The target is a CMD domain protein from Pseudomonadota, and the sequence used may be just one domain of it. The site is a mostly helical surface where hydrophobic side chains and several glycines lie among polar and charged residues.

Target sequence: MQSAESSDLIDTLLDLKPDSKTWQARQFREKVKNGTQASYEALFSPELHLPLKDRWLVALYASSLMKASELTAHYTEQALLAGIEEKLVHIVSEDHVEDIVKCELNSVLQFTKKLILDPIEGNEEALLTLKESGLSTQDVVVLGQLIGFLAYQIRLVAGLKAMRKLEDAA

Starting minibinder: MDEEARKLLKFLEKLAELFVESAKDLRDYARKNDLKFDGPEDFEEWVESKIEFFKRLKEFLLKESK

Computed backbone of the complex, before any changes:
Amino acid sequence: MQSAESSDLIDTLLDLKPDSKTWQARQFREKVKNGTQASYEALFSPELHLPLKDRWLVALYASSLMKASELTAHYTEQALLAGIEEKLVHIVSEDHVEDIVKCELNSVLQFTKKLILDPIEGNEEALLTLKESGLSTQDVVVLGQLIGFLAYQIRLVAGLKAMRKLEDAA
Amino acid sequence: MDEEARKLLKFLEKLAELFVESAKDLRDYARKNDLKFDGPEDFEEWVESKIEFFKRLKEFLLKESK
Repeated sequence: MQSAESSDLIDTLLDLKPDSKTWQARQFREKVKNGTQASYEALFSPELHLPLKDRWLVALYASSLMKASELTAHYTEQALLAGIEEKLVHIVSEDHVEDIVKCELNSVLQFTKKLILDPIEGNEEALLTLKESGLSTQDVVVLGQLIGFLAYQIRLVAGLKAMRKLEDAA
Repeated sequence: MDEEARKLLKFLEKLAELFVESAKDLRDYARKNDLKFDGPEDFEEWVESKIEFFKRLKEFLLKESK
């Protein structure tokens, strides 16, 4: 009896089993699979200066805006486990972020929305606005890395779901 | 340039490489299976724009680190 549960987030979210062609295609591209998981772990490390609660809220917002249901469910759970109030989780997932009074978090989430919905929006003025709200230069770069990764993760999950659908139809 | 900045630059490069390889993999899969689904070409265009954004992040980090 095989008891080895994969620690790969995407395999888990999509319930990819070792006997599926989609799982096997991911194994063939081991560098991409492992690089995706390692990047996820690095971006949610408690060692980063950008607050972990803010990073969970960014992830929740990005996935919600893109209607990526599996990722949204995951990031909702992570935010709640991190101790974020349910009211704030709902405000973010319902795109009511204009109501957030805390200046830094409001600016972080506004930037997230801009970049998720329009990839061209991340100009120097937007980056300086984040600094003016209280982020350090390193925090701004980490935030940009995180948003870029989230947009990638959303697209990767969508592509893998399409691959799984093809496999099921065969 | 300090070590924290170098780590951030290296991670930007790792992310860009990851995005390029992943988009290529998805396009190759779609072509091999004569599959039309949401956006291998859109994914590649997205990757190109994100590399440009990462270039701006790199420039921002280097300018602000002085």

Everything said here about binding comes from calculations on modelled structures, with nothing measured. The binder has 66 residues, forming two helices joined by a loop. Each step edits the best design so far, called the parent. Residues belong to the binder unless identified as the target's.

## Step 1: L8V, E21R, F54Y

With L8V, E21R and F54Y, predicted binding is much weaker. In the parent, Leu8 on the first helix rests against target Gln138 and Val141, while Glu21 only grazes target Val32. Phe54, on the second helix, skims target Gly144, Gln145 and Gly148.

The variant has no reliable bound model, so contacts cannot identify the cause. Valine's poor helix propensity and a tyrosine hydroxyl crowding the target backbone are both possibilities.

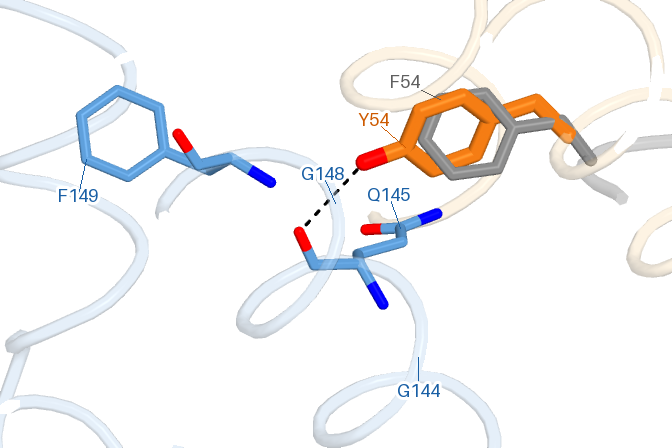
F54Y near target Gly144, Gln145 and Gly148, with the old side chain gray, the new one orange and target residues blue. Dashes in these pictures mark polar contacts in a single prediction; some don't hold up in repeat predictions, and the text doesn't count them.

## Step 2: L8Q, K14F, K50Y

The combination of L8Q, K14F and K50Y is predicted to strengthen binding, and it becomes the parent. Gln8 keeps leucine's contacts and adds a hydrogen bond to the backbone of target Gln138. Phe14 lies against target Gly35, whereas lysine had no consistent partner.

On the second helix, Lys50 only brushed the surface. Tyr50 covers target Leu115, Pro119, Gly148 and Ala151 and hydrogen bonds to that leucine's backbone. Aromatic rings plausibly suit these spots because glycine leaves room for them to lie close, but no single edit can take the credit.

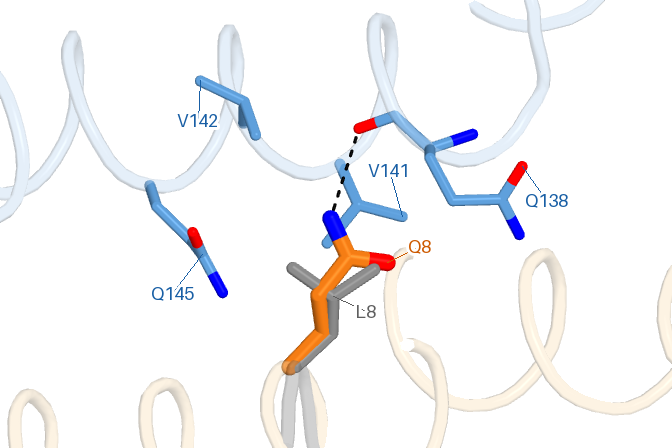
L8Q beside target Gln138, Val141, Val142 and Gln145.

## Step 3: L15A, F60Y, E64K

The variant carrying L15A, F60Y and E64K is predicted to bind far worse and cannot be placed with confidence. The parent's Leu15 meets target Gln145. Near the end of the second helix, Phe60 nestles among target residues including Leu127, Leu128 and Val140, and Glu64 forms a salt bridge with target Lys131.

Any of the edits could be costly: alanine removes packing surface, tyrosine brings a hydroxyl to a largely greasy patch, and lysine reverses a paired charge.

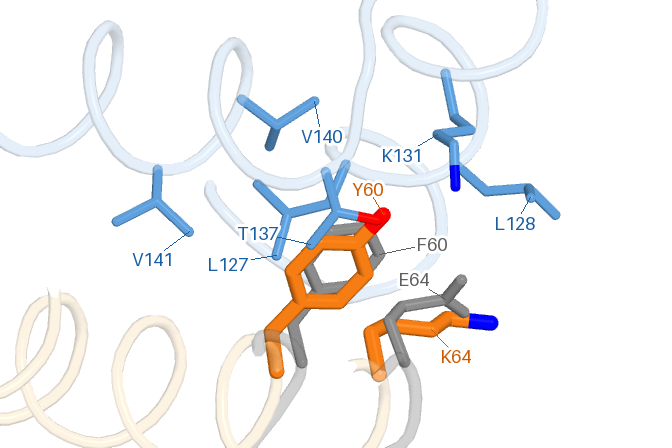
F60Y and E64K with target Leu127, Leu128, Lys131 and Thr137.

## Step 4: F14L, L18F, R56H

Together, F14L, L18F and R56H are predicted to weaken binding greatly. Leu14 loses the contact with target Gly35. In the middle of the first helix, Phe18 picks up target Thr36 but gives up target Tyr152, and neighbouring Phe19 loses target Gly148 and Phe149. The larger ring may disturb how this helix sits.

His56 touches target Asn123 but lacks arginine's hydrogen bonds to the backbone of target Pro119 and Gly122, perhaps for want of reach.

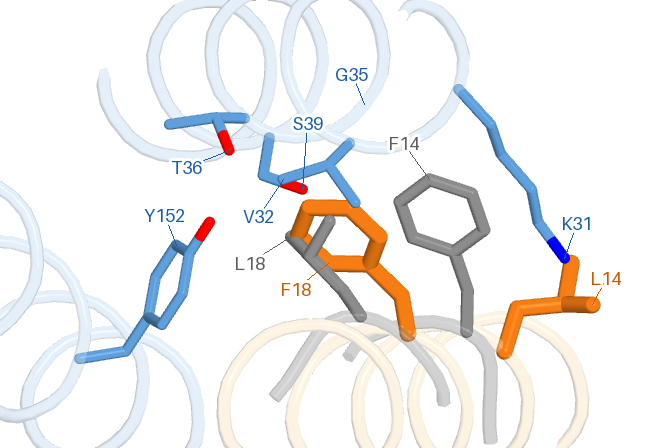
L18F and F14L near target Val32, Gly35, Thr36 and Tyr152.

## Step 5: N33R, L35A

After N33R and L35A, predicted binding is about the same, and the parent stays. At the end of the first helix, Asn33 touched target Leu166, whereas Arg33 only grazes target Lys21. Ala35 in the loop takes up the contact with target Leu166, so the loss and gain may cancel.

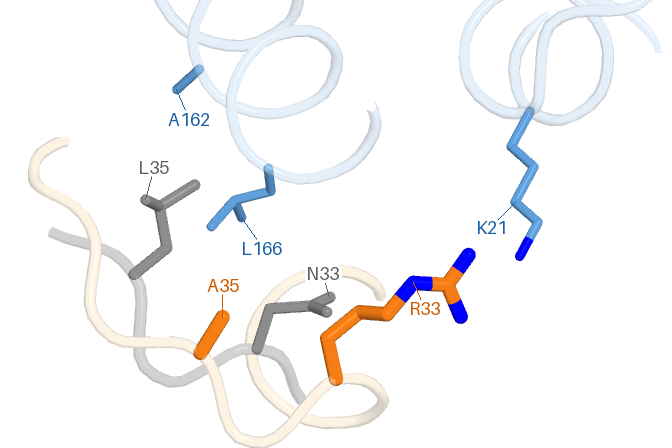
L35A and N33R with target Lys21, Ala162 and Leu166.

## Step 6: K24E, E64Q

K24E and E64Q leave predicted binding essentially unchanged, and neither is kept. Position 24 has no lasting target contact with either side chain. Gln64 replaces the salt bridge to target Lys131 with a hydrogen bond and still touches target Thr137. A neutral polar partner seems adequate there, although a new salt bridge between Glu21 and target Lys31 could hide a cost.

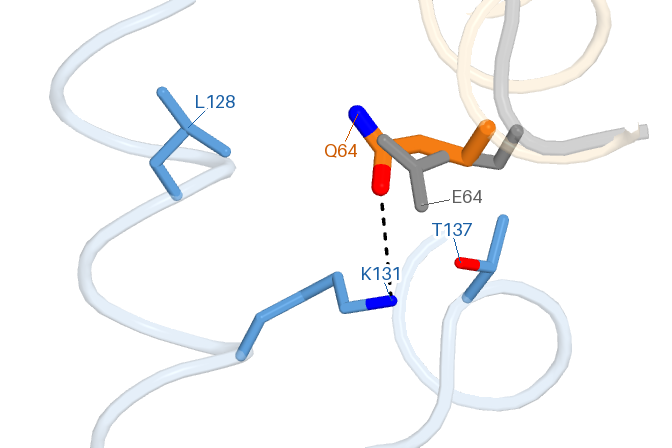
E64Q beside target Leu128, Lys131 and Thr137.

## Step 7: Q8T, L18D, S49G

With Q8T, L18D and S49G, the design is predicted to bind much worse. Thr8 loses the hydrogen bonds to target Gln138 and Gln145. Asp18 keeps target Gly35 but loses target Val32 and Tyr152, and Gly49 hardly reaches target Pro119, against which serine sat. Phe11 and Phe14 also shed contacts.

A carboxylate in leucine's hydrophobic seat is a likely burden, and glycine may also loosen the second helix.

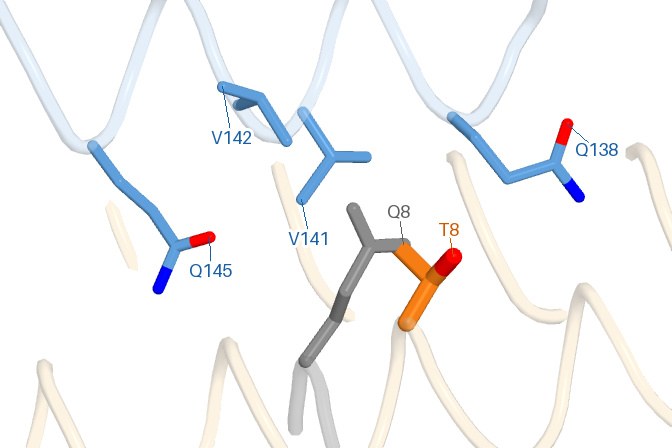
Q8T near target Gln138, Val141 and Gln145.

## Step 8: F14S, D25W

The pair F14S and D25W makes little difference to predicted binding, so the parent is retained. Ser14 no longer touches target Gly35. Trp25, later in the first helix, trades aspartate's salt bridge with target Arg29 for broad packing across target Ala25, Arg26, Arg29, Leu160 and Met163. Either the added surface offsets the losses, or neither replaced side chain matters much.

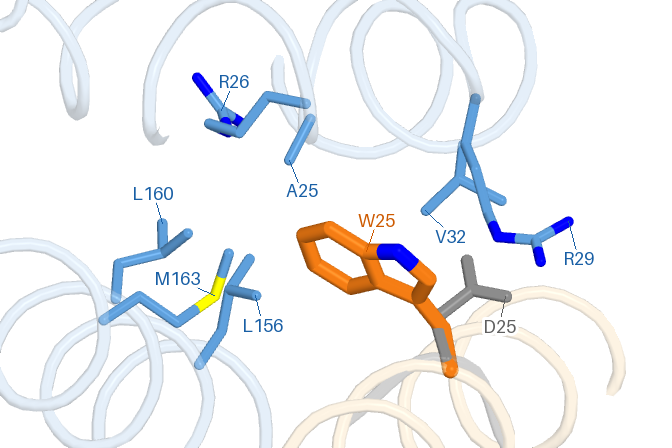
D25W with target Ala25, Arg26, Arg29, Leu160 and Met163.

## Step 9: F14Y, R56Y, L57Y

Introducing F14Y, R56Y and L57Y is predicted to weaken binding sharply, and no dependable pose emerges. In the parent, Leu57 fits against target Leu127, Val141 and Gly144, a space that may be too tight and nonpolar for tyrosine. Tyr56 is unlikely to reproduce arginine's bonds to the target backbone, and Tyr14 adds a hydroxyl to the ring that met target Gly35. Their effects cannot be separated.

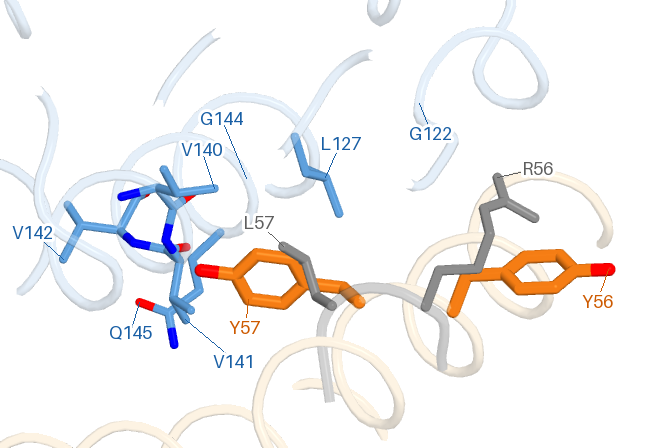
L57Y and R56Y, laid onto the parent's pose, near target Gly122, Leu127, Val141 and Gly144.

## Step 10: L18Q, D25E

For L18Q with D25E, predicted binding is far weaker. Glu25 preserves the salt bridge with target Arg29, which points suspicion at position 18. Gln18 gains a hydrogen bond to the backbone of target Thr36 but loses packing on target Val32 and Gly35. Elsewhere, Glu21 loses a salt bridge to target Arg29, and Tyr50 loses packing on target Leu115.

Phenylalanine, aspartate and glutamine at position 18 have each accompanied a large drop, suggesting that both leucine's shape and its nonpolar character matter.

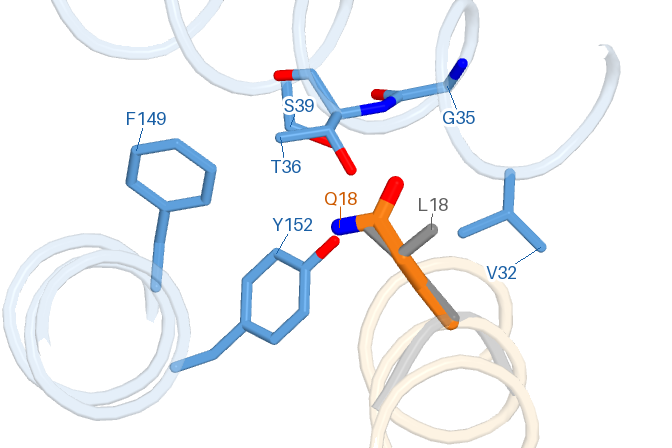
L18Q among target Val32, Gly35, Thr36 and Tyr152.

## Step 11: N33R, W46E

The design with N33R and W46E is predicted to bind better, and both edits carry forward. On the second helix, Trp46 lay against target Tyr152 and Arg155. Glu46 gives up the tyrosine but keeps the arginine contact and adds a salt bridge to it.

Arg33 now pairs with target Glu167, despite the nearby positive charge of target Lys21, and Tyr29 gains contacts with target Ala25 and Glu167. Charge pairing probably helps. N33R brought no gain alongside L35A, but it makes different contacts here, so W46E cannot be given sole credit.

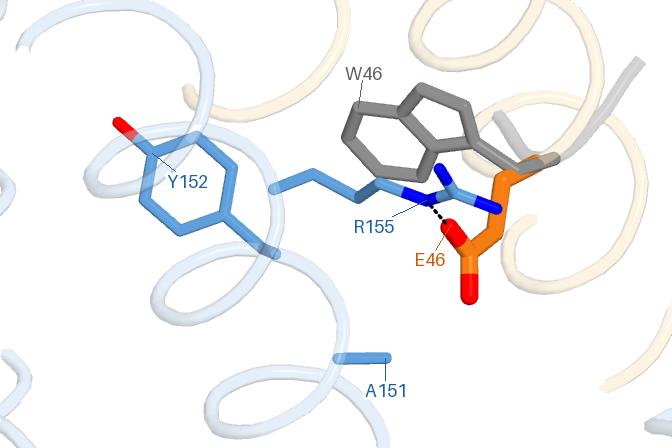
W46E beside target Ala151, Tyr152 and Arg155.

## Step 12: F53Y, E64Q

F53Y and E64Q are predicted to weaken binding relative to the new parent. Phe53, midway along the second helix, sits among target Phe111, Leu115, Gly122 and Gly144. Tyr53 hydrogen bonds to the backbone of target Gly144 but loses target Phe111.

Gln64 again swaps its salt bridge for a hydrogen bond, which was tolerated in step 6. The likelier culprit is therefore the hydroxyl, whose new bond may not repay the cost of burial.

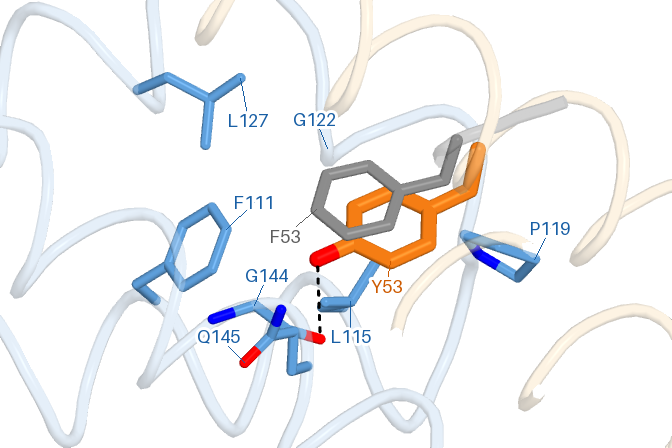
F53Y among target Phe111, Leu115, Gly122 and Gly144.

## Step 13: E21L, K24E, F53Y

When E21L, K24E and F53Y are combined, predicted binding is weaker. Leu21 packs against target Arg29 and Val32, where glutamate made little contact, and Glu24 just brushes target Arg29. Tyr53 again loses target Phe111, while Phe19 parts from target Gly148 and Phe149. The extra contacts along the first helix apparently do not compensate.

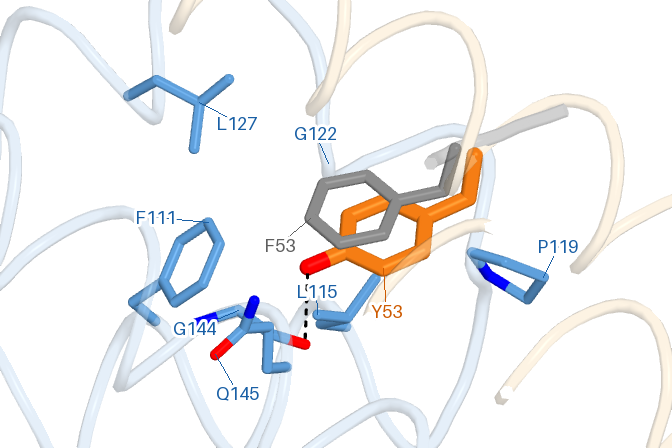
F53Y with target Phe111, Leu115, Leu127 and Gly144.

## Step 14: S22W, F37M, S49Y

The variant with S22W, F37M and S49Y is predicted to bind worse. On the first helix, Trp22 exchanges serine's hydrogen bond to target Tyr152 for one to the backbone of target Arg155, and it reaches target Leu156, Gly159 and Leu160. Tyr49 touches target Pro119, as serine did.

In the loop, Phe37 covered target Gly159, Ala162, Met163 and Leu166, and Met37 holds none of them. That loss may outweigh the gains, though tryptophan's bulk could also explain why Phe19 shifts its contacts.

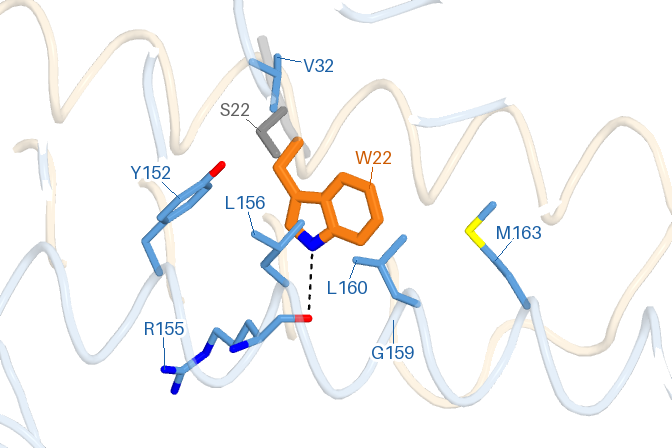
S22W near target Tyr152, Arg155, Leu156, Gly159 and Leu160.

## Step 15: L15K, E46Y, L57W

L15K, E46Y and L57W make predicted binding much weaker, leaving no trustworthy pose to inspect. Judging from the parent, lysine puts a charge where Leu15 packs against target Gln145, and tyrosine removes the salt bridge to target Arg155. Tryptophan may also overfill the space that Leu57 occupies.

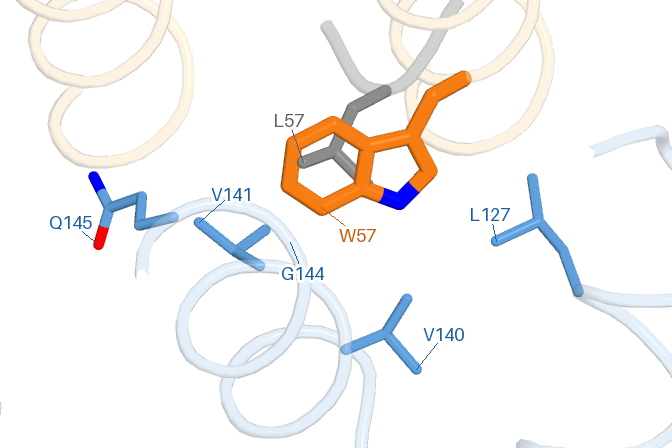
L57W beside target Leu127, Val140, Val141 and Gly144.

## Step 16: L12I, F53Y

Pairing L12I with F53Y is predicted to weaken binding. Ile12 maintains leucine's contact with target Gln145, although Phe19, further along that helix, loses target Gly148 and Phe149. Tyr53 once more gains the backbone hydrogen bond and loses target Phe111. F53Y is never tested alone, but the same outcome with different companions suggests that this pocket prefers phenylalanine.

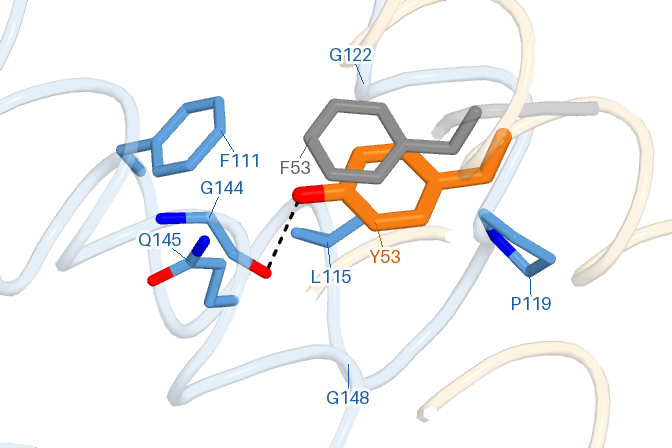
F53Y near target Phe111, Leu115, Gly144 and Gly148.

## Step 17: L15V, Y50A

With L15V and Y50A, the design is predicted to bind far worse, and its position on the target is uncertain. Alanine cannot supply Tyr50's broad packing or its hydrogen bond to the backbone of target Leu115. Valine is shorter than leucine and less suited to a helix, so it may fit poorly against target Gln145. Either edit could be responsible.

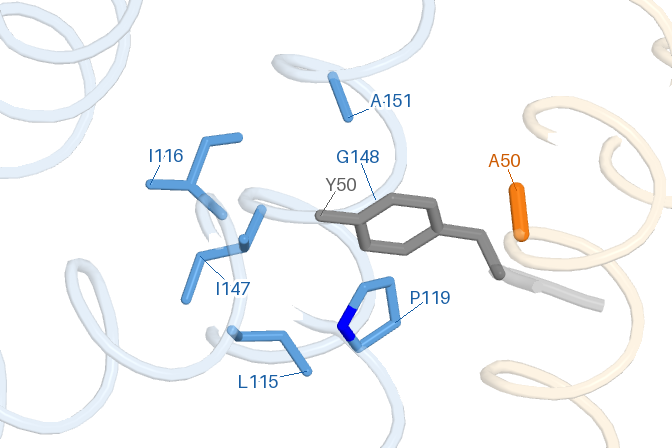
Y50A, laid onto the parent's pose, with target Leu115, Pro119, Gly148 and Ala151.

## What the predictions favor

The best design overall comes from step 11. It carries L8Q, K14F, N33R, W46E and K50Y and is predicted to bind better than the start, with a confidently modelled interface.

Final sequence: MDEEARKQLKFLEFLAELFVESAKDLRDYARKRDLKFDGPEDFEEEVESYIEFFKRLKEFLLKESK

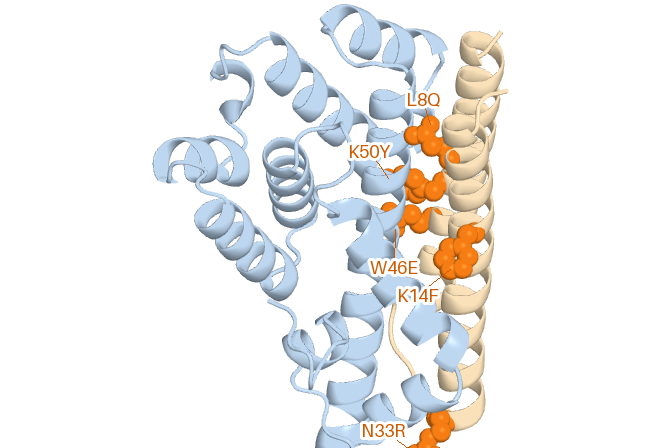
The whole final complex, with the target pale blue, the binder pale orange and side chains that differ from the start as orange spheres.

Since edits always came in groups, preferences at single positions are inferences. The predictions favor a closely fitted hydrophobic centre, with leucine at positions 15, 18 and 57 and phenylalanine at 53, against target Phe111. Phe19, Phe37 and Phe60 extend that packing, while Tyr50 combines a broad ring contact with a hydrogen bond to the target backbone.

Around this centre, they favor polar side chains with a partner in reach: Gln8 and Arg56 for the target backbone, Glu46 for target Arg155, and Arg33 for target Glu167. Positions 14, 24, 25 and 64 appear more forgiving.

They argue against shrinking or charging Leu15, making Leu18 polar or aromatic, enlarging Leu57, adding a hydroxyl to Phe53, and removing the rings at 37 or 50. On this target, a new hydrogen bond looks most useful when the existing hydrophobic packing stays in place.